The target is a thiamine pyrophosphate enzyme N-terminal TPP-binding domain-containing protein from Burkholderiales.

Target sequence: MSQFPTPNPPGGPSASGLFKALRDAGVSHMVTVPDFVQFALHEKISAPDSGIRQVFACSEDQALTTATGLYIGGATPAVMVQNQGFYKCMNTLRATCIDSGVPIVFFVGQFGREQENFGQPTRDSSRSVVNMMEPLLEAIGLKYWTIDEDADVAKIAEAFAHARTAETGAVVLVGRHVTWN

Starting minibinder: MYLQVQKSKDIYLVEFEFSDGDSFQVIFNTKDYEPGVVRKIVLKSESGEELTVYSKVDEEGELLLKVEEN

Modelled complex:
Amino acid sequence: MSQFPTPNPPGGPSASGLFKALRDAGVSHMVTVPDFVQFALHEKISAPDSGIRQVFACSEDQALTTATGLYIGGATPAVMVQNQGFYKCMNTLRATCIDSGVPIVFFVGQFGREQENFGQPTRDSSRSVVNMMEPLLEAIGLKYWTIDEDADVAKIAEAFAHARTAETGAVVLVGRHVTWN
Amino acid sequence: MYLQVQKSKDIYLVEFEFSDGDSFQVIFNTKDYEPGVVRKIVLKSESGEELTVYSKVDEEGELLLKVEEN
């Protein structure tokens, strides 16, 4: 009887699908501390003709403060960070998204998700960096959407619509490594 | 009320302070503004106090802020 983990399931959402969803949502800037889960998307955005300016921050909290400044200035920013970096943003997120209604959509990679958790809710992960995310978001009242494969990419439009209509933050949880398209 | 905490080239770090004691920072980049266009946002503290913030980039490329308490 084998004790080895189940082979890695087929890959996550495509970079091309995610990139198209960003363009369709009118995103002009992606403010980021680079996310290993979403590296292929970083590369799509970095292409010279992408139409989206990628802005690199030194800390995840400052990525959000920078996105807020972009929004005030008339741009359409989004934020891309890993789960552990999102945890650093709590007070700024409270002040900007929750209290002031700044409609930032966060793309949060569930970095460190164990293979045994695939196909199950991330709250059931054995890793605290992964399993804390959904309960935290529920506790602070932010709506989230889970993107584990290309079929989920359509949820991104819903996240942007929610952020803009409810005037608050919205979180897209990227649960598997973005595939190279 | 606001305080410009730091400026480096096109980057302005601004702290907004509310009369209830709440505060938070915003980072502006003047290169992201359409020159001469006035932008408006209402920022809120945790108790619901409001600051109306008007911002623009002038002809010299400098960020100008006008803040009104509600």

All structures and mutation effects described here come from computational prediction, not from measurement.

Trial 1. Binder Q25 grazes target T65, while binder N29 has no steady partner. What does Q25→E/N29→D do?

Result: The pair is predicted to leave binding about the same, so the starting design remains the parent sequence. E25 still grazes T65, D29 forms a salt bridge with target R53, and binder K31 settles against that arginine too. A new charge pair need not bring a net gain.

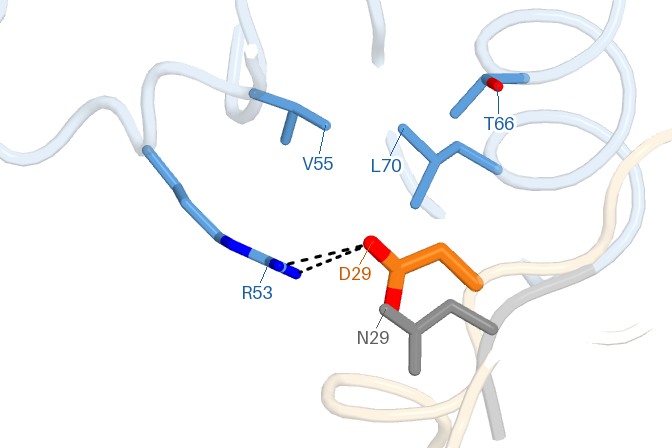
N29→D beside target R53, V55, T66 and L70, with the old side chain gray, the new one orange and target residues blue. Throughout, dashed lines are the polar contacts of just the one model drawn; the discussion ignores those that don't recur across predictions.

Trial 2. Binder V26 rests on target helix residue T68, and binder loop residue E46 brushes target R94 and D99. How does V26→S/E46→R fare?

Result: It is predicted to destabilize the complex severely and is discarded. The variant cannot be placed reliably on the target. Serine may sacrifice a useful nonpolar contact, or arginine may be repelled by R94; this trial cannot separate the two.

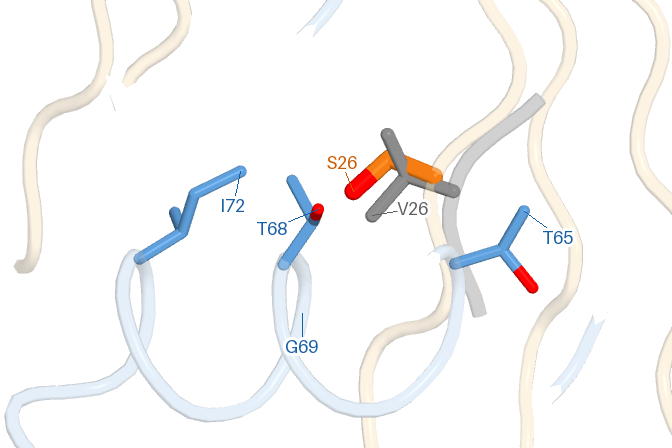
V26→S laid onto the parent's pose, with target T65, T68, G69 and I72.

Trial 3. Binder Y33, in a loop, lies against target G73, and binder Q25 skims target T65. What follows from Q25→E/Y33→F?

Result: Binding is predicted to diminish, and the parent sequence stays. Both new residues keep the old contacts, but binder R39 loses its hydrogen bond to the G73 backbone. Removing the tyrosine hydroxyl may subtly rearrange this patch.

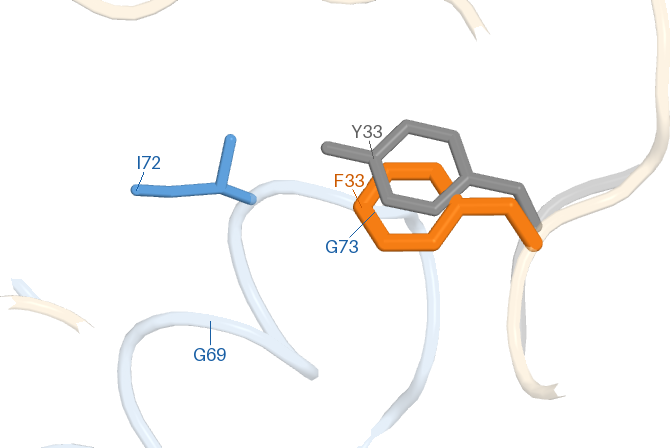
Y33→F near target G69, I72 and G73.

Trial 4. Binder R39 lies across target I72, G73 and G74 and hydrogen-bonds to the backbone of G73, which binder Y33 also touches. What is the effect of Y33→I/R39→G?

Result: The mutations are predicted to be harmless, but offer no gain and are not kept. I33 still meets G73, while G39 only grazes I72. Binder D32 gains a backbone hydrogen bond with target H29 and leaves target L70. Either this compensates, or the arginine matters less than its contacts suggest.

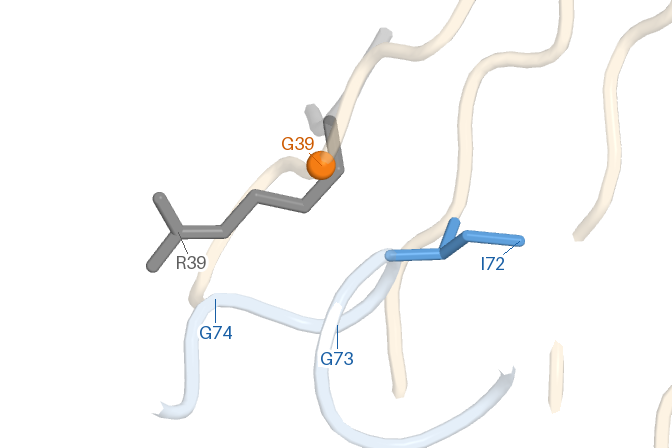
R39→G beside target I72, G73 and G74.

Trial 5. What happens with Y33→F alone, at the binder residue covering target G73?

Result: This mutation is predicted to be harmful and is set aside. F33 stays on G73, and binder R39 again loses its hydrogen bond there. Y33→F is thus enough to account for trial 3, although the lost bond is a doubtful explanation, since trial 4 removes the arginine at no net cost.

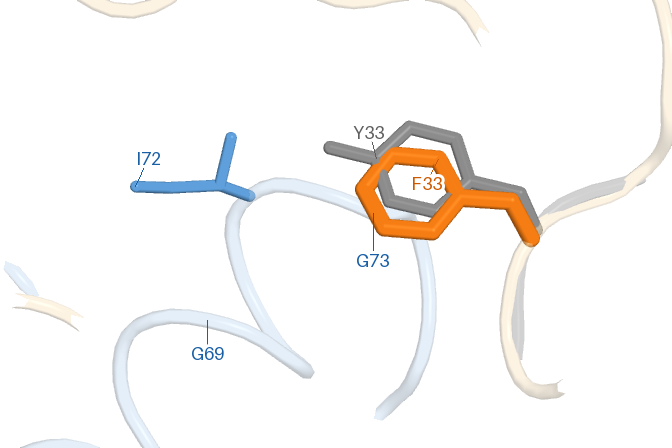
Y33→F with target G69, I72 and G73.

Trial 6. Binder L3, on the first strand, makes no lasting contact with the target, while binder Y33 sits against target G73. How does L3→E/Y33→F compare with the parent sequence?

Result: The pair is predicted to stabilize the complex and becomes the new parent sequence. E3 stays clear of the target, F33 remains on G73, and binder D32 now nestles against target H29. The contrast with trial 5 points to L3→E, at least alongside F33, though its effect is presumably indirect.

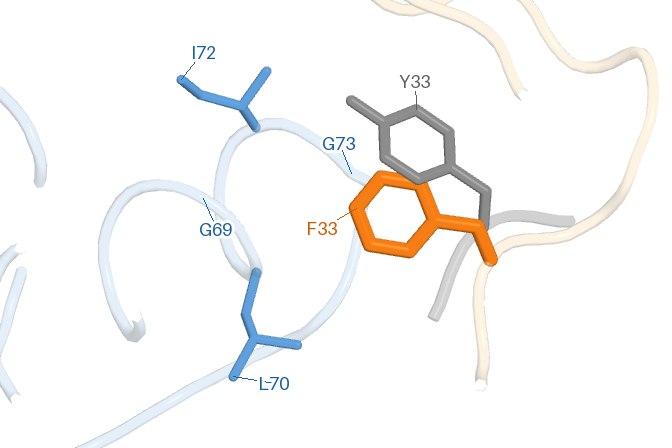
Y33→F among target G69, L70, I72 and G73.

Trial 7. Binder F24 covers target helix residues A95 and T96, and binder K44 makes a backbone hydrogen bond with target S100. What does F24→L/K44→Y do?

Result: It is predicted to diminish binding and is dropped. L24 retains both partners, and Y44 keeps the hydrogen bond while also leaning on S100, but binder D32 no longer fits as closely against target H29. The smaller leucine or the bulky tyrosine could be responsible.

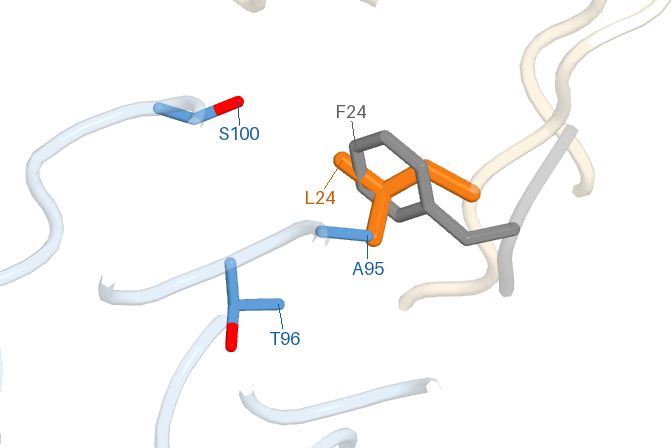
F24→L beside target A95, T96 and S100.

Trial 8. With binder V26 against target T68 and binder K44 backbone-bonded to target S100, what comes of V26→K/K44→E?

Result: The combination is predicted to be very harmful, leaving the parent sequence in place. No dependable binding arrangement emerges. Burying a charged lysine in place of valine would be costly, which fits trial 2, but the charge reversal at position 44 may also contribute.

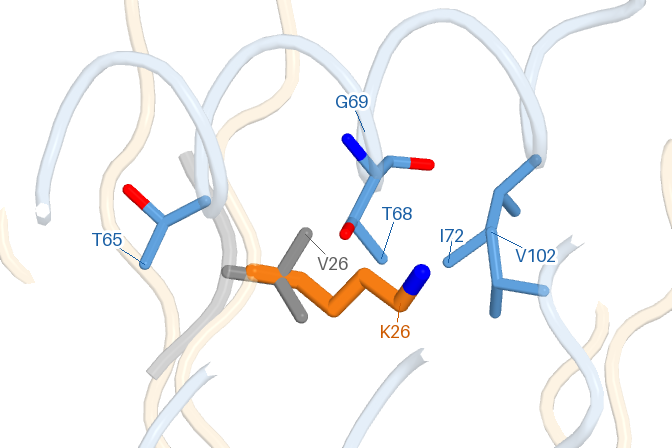
V26→K laid onto the parent's pose, with target T65, T68, G69, I72 and V102.

Trial 9. Binder Q25 makes only glancing contact with target T65. What is the effect of Q25→E by itself?

Result: The mutation is predicted to boost binding and joins the parent sequence. E25 touches T65 just as lightly, so the contacts do not explain the gain. As the pairs containing it in trials 1 and 3 bring no benefit, its value may depend on the surrounding sequence.

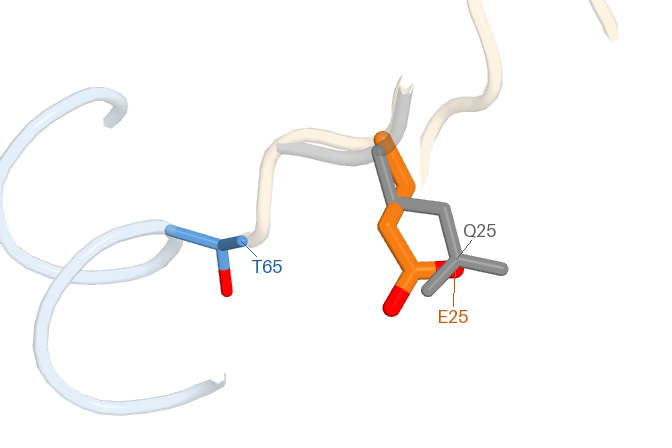
Q25→E next to target T65.

Trial 10. On the fourth strand, binder I41 sits against target Y71 and I72, and binder L43 brushes target S100. How does I41→L/L43→I fare?

Result: The swap is predicted to destabilize the complex greatly and is rejected. L41 keeps I72 but loses Y71, while I43 presses on S100. Binder D32 gains target L70, binder I27 loses target T66, and binder K31 moves away from target R53. Leucine and isoleucine differ only in branching, so altered shape probably shifts how the sheet sits.

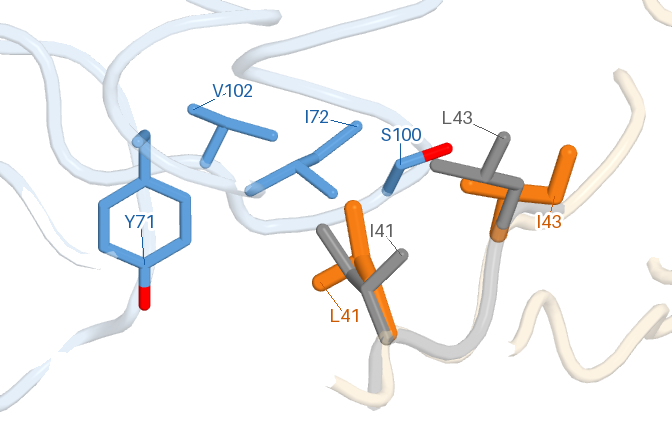
I41→L/L43→I with target Y71, I72, S100 and V102.

Trial 11. In the current parent sequence, binder N29 lightly touches target V55, T66 and L70, and binder E49 has no steady partner. What does N29→D/E49→V do?

Result: Predicted to be helpful, both mutations are carried forward. D29 forms a salt bridge with target R53, while V49 stays off the interface. The bridge is a plausible contributor, but it also appears in trial 1 without a net gain, and valine's preference for strands could help the binder's fold.

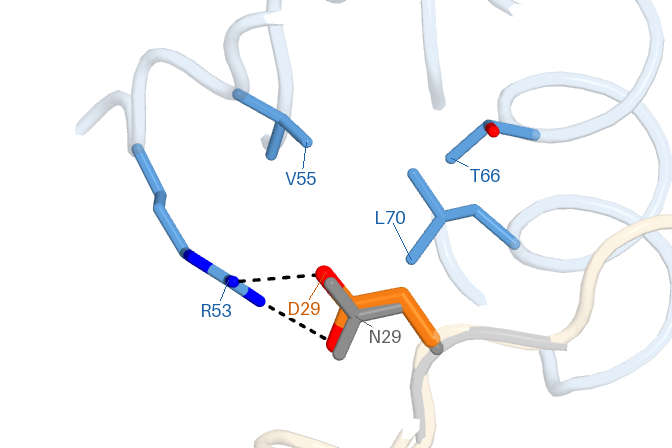
N29→D near target R53, V55, T66 and L70.

Trial 12. Binder I27 fits against target helix residues Q62, T65 and T66, with a backbone-to-backbone hydrogen bond to T65. What happens with I27→Q?

Result: Binding is predicted to diminish sharply, so isoleucine stays. Q27 keeps the backbone bond and the Q62 contact and adds hydrogen bonds to Q62 and T66, but loses the snug fit against both threonines. Those bonds apparently cannot repay the loss of nonpolar packing and the cost of stripping water from an amide.

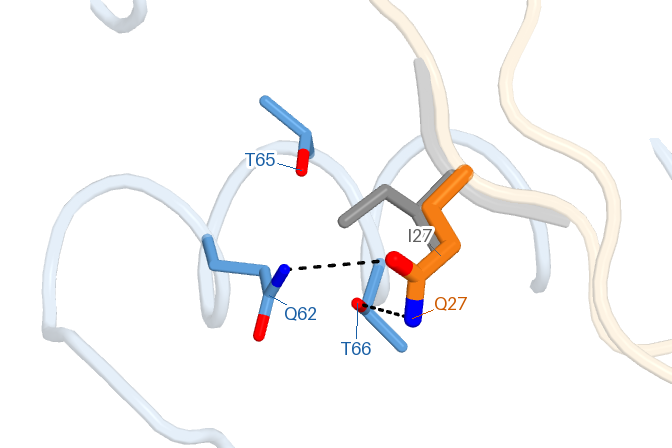
I27→Q with target Q62, T65 and T66.

Trial 13. Binder R39 spans target I72 to G74 and hydrogen-bonds to the G73 backbone, while binder V42 skims target S100. What follows from R39→N/V42→Q?

Result: The pair is predicted to be harmful and is not adopted. N39 keeps the contact and bond with G73 but no longer reaches I72 or G74, and Q42 still skims S100. Shorter reach could matter, yet glycine is tolerated at position 39 in trial 4, so losing the strand-favoring valine is also a candidate.

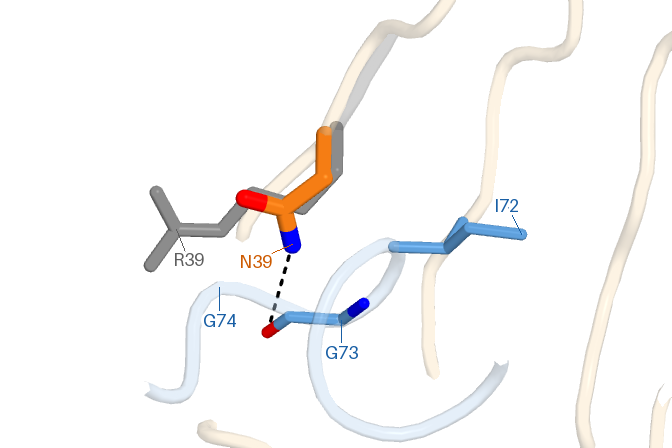
R39→N beside target I72, G73 and G74.

Trial 14. Binder I41 contacts target Y71 and I72. What does I41→F do?

Result: It is predicted to be neutral, and the parent sequence is unchanged. The ring keeps both partners and extends to target S100 and V102, while binder R39 loses contact with I72. The site seems to have room for a larger nonpolar group without rewarding it.

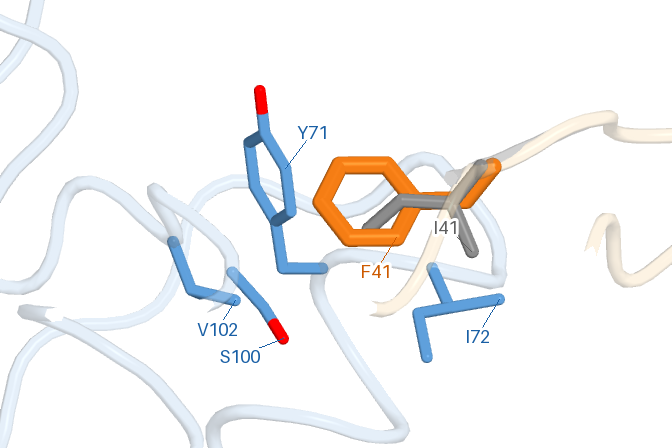
I41→F among target Y71, I72, S100 and V102.

Trial 15. Binder F24 lies over target A95 and T96, and binder K44 has its backbone bond with target S100. How does F24→L/K44→R fare?

Result: These mutations are predicted to be harmless, though without a benefit they are left out. L24 and R44 preserve the same contacts. Leucine therefore looks adequate here, which casts suspicion on the tyrosine in trial 7, although the parent sequence has since changed.

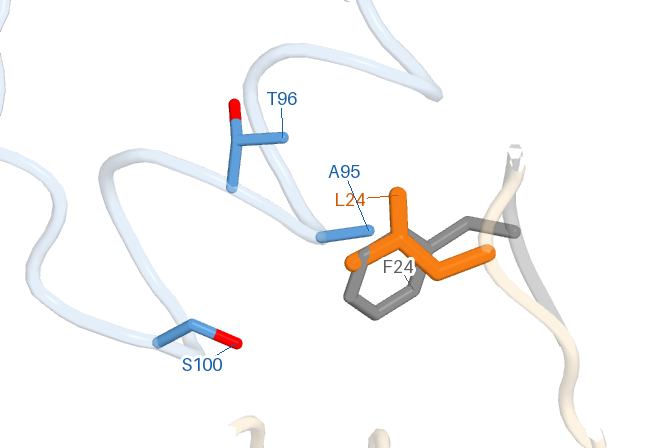
F24→L with target A95, T96 and S100.

Trial 16. Binder D22 forms a salt bridge with target R94 but also lies near the like-charged target D99. What is the effect of D22→I?

Result: The complex is predicted to be strongly destabilized, so aspartate is retained. I22 rests against D99 and the bridge is gone; binder D32 also loosens against target H29, and binder R39 leaves target I72. Attraction to R94 evidently outweighs repulsion from D99, and a nonpolar side chain probably suits this charged spot poorly.

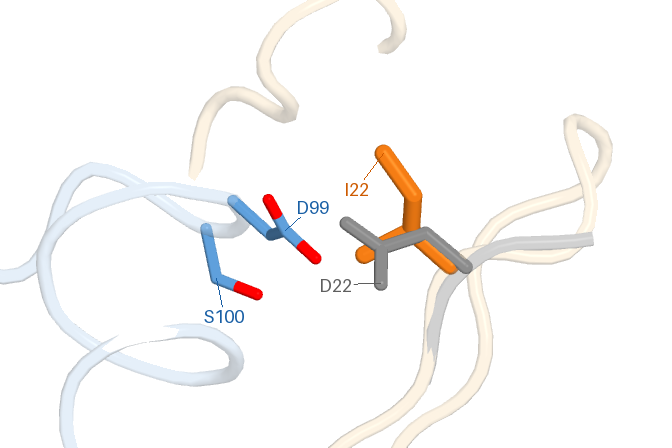
D22→I with the old binder laid onto the new pose, showing target D99 and S100.

Trial 17. Binder E25 grazes target T65, and its neighbor V26 sits on target T68. What comes of E25→D/V26→N?

Result: The pair is predicted to diminish binding drastically and is discarded. The variant has no reliable placement on the target. Aspartate and asparagine both favor strands poorly, and, as in trials 2 and 8, a polar residue displaces V26, though never as a lone mutation.

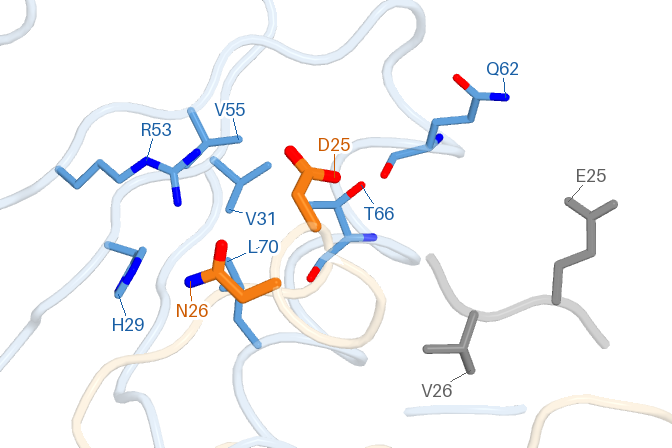
E25→D/V26→N laid onto the parent's pose, with target H29, V31, R53, V55, Q62, T66 and L70.

The best design overall comes from trial 11 and carries L3→E/Q25→E/N29→D/Y33→F/E49→V. It is predicted to bind far better than the starting design, with a confidently modelled interface.

Final sequence: MYEQVQKSKDIYLVEFEFSDGDSFEVIFDTKDFEPGVVRKIVLKSESGVELTVYSKVDEEGELLLKVEEN

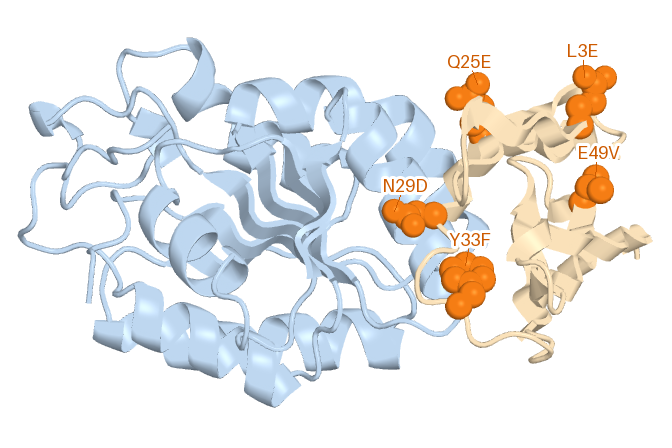
The whole final complex, with the target pale blue, the binder pale orange and side chains that differ from the start as orange spheres.

For this target, the predictions favor a binder strand that lays nonpolar side chains along the helix from Q62 to G73: binder I27 against Q62, T65 and T66, V26 on T68, and the untested F28 on G69 and I72. Binder position 41 accepts isoleucine or phenylalanine against target Y71 and I72, and position 24 appears to accept phenylalanine or leucine over target A95 and T96.

Around that core, they favor acidic residues facing the target's arginines, most clearly binder D22 at R94, with D29 and D32 at R53. Glutamate helps at binder position 25 for reasons the contacts leave open. Binder positions 33 and 39, near target G73, depend on context, while lysine or arginine serves at 44, backbone-bonded to target S100.

The predictions argue against a polar replacement for I27 even when it adds hydrogen bonds, against a nonpolar replacement for D22, and against swapping I41 and L43. Polar or charged residues at binder position 26 are probably best avoided too.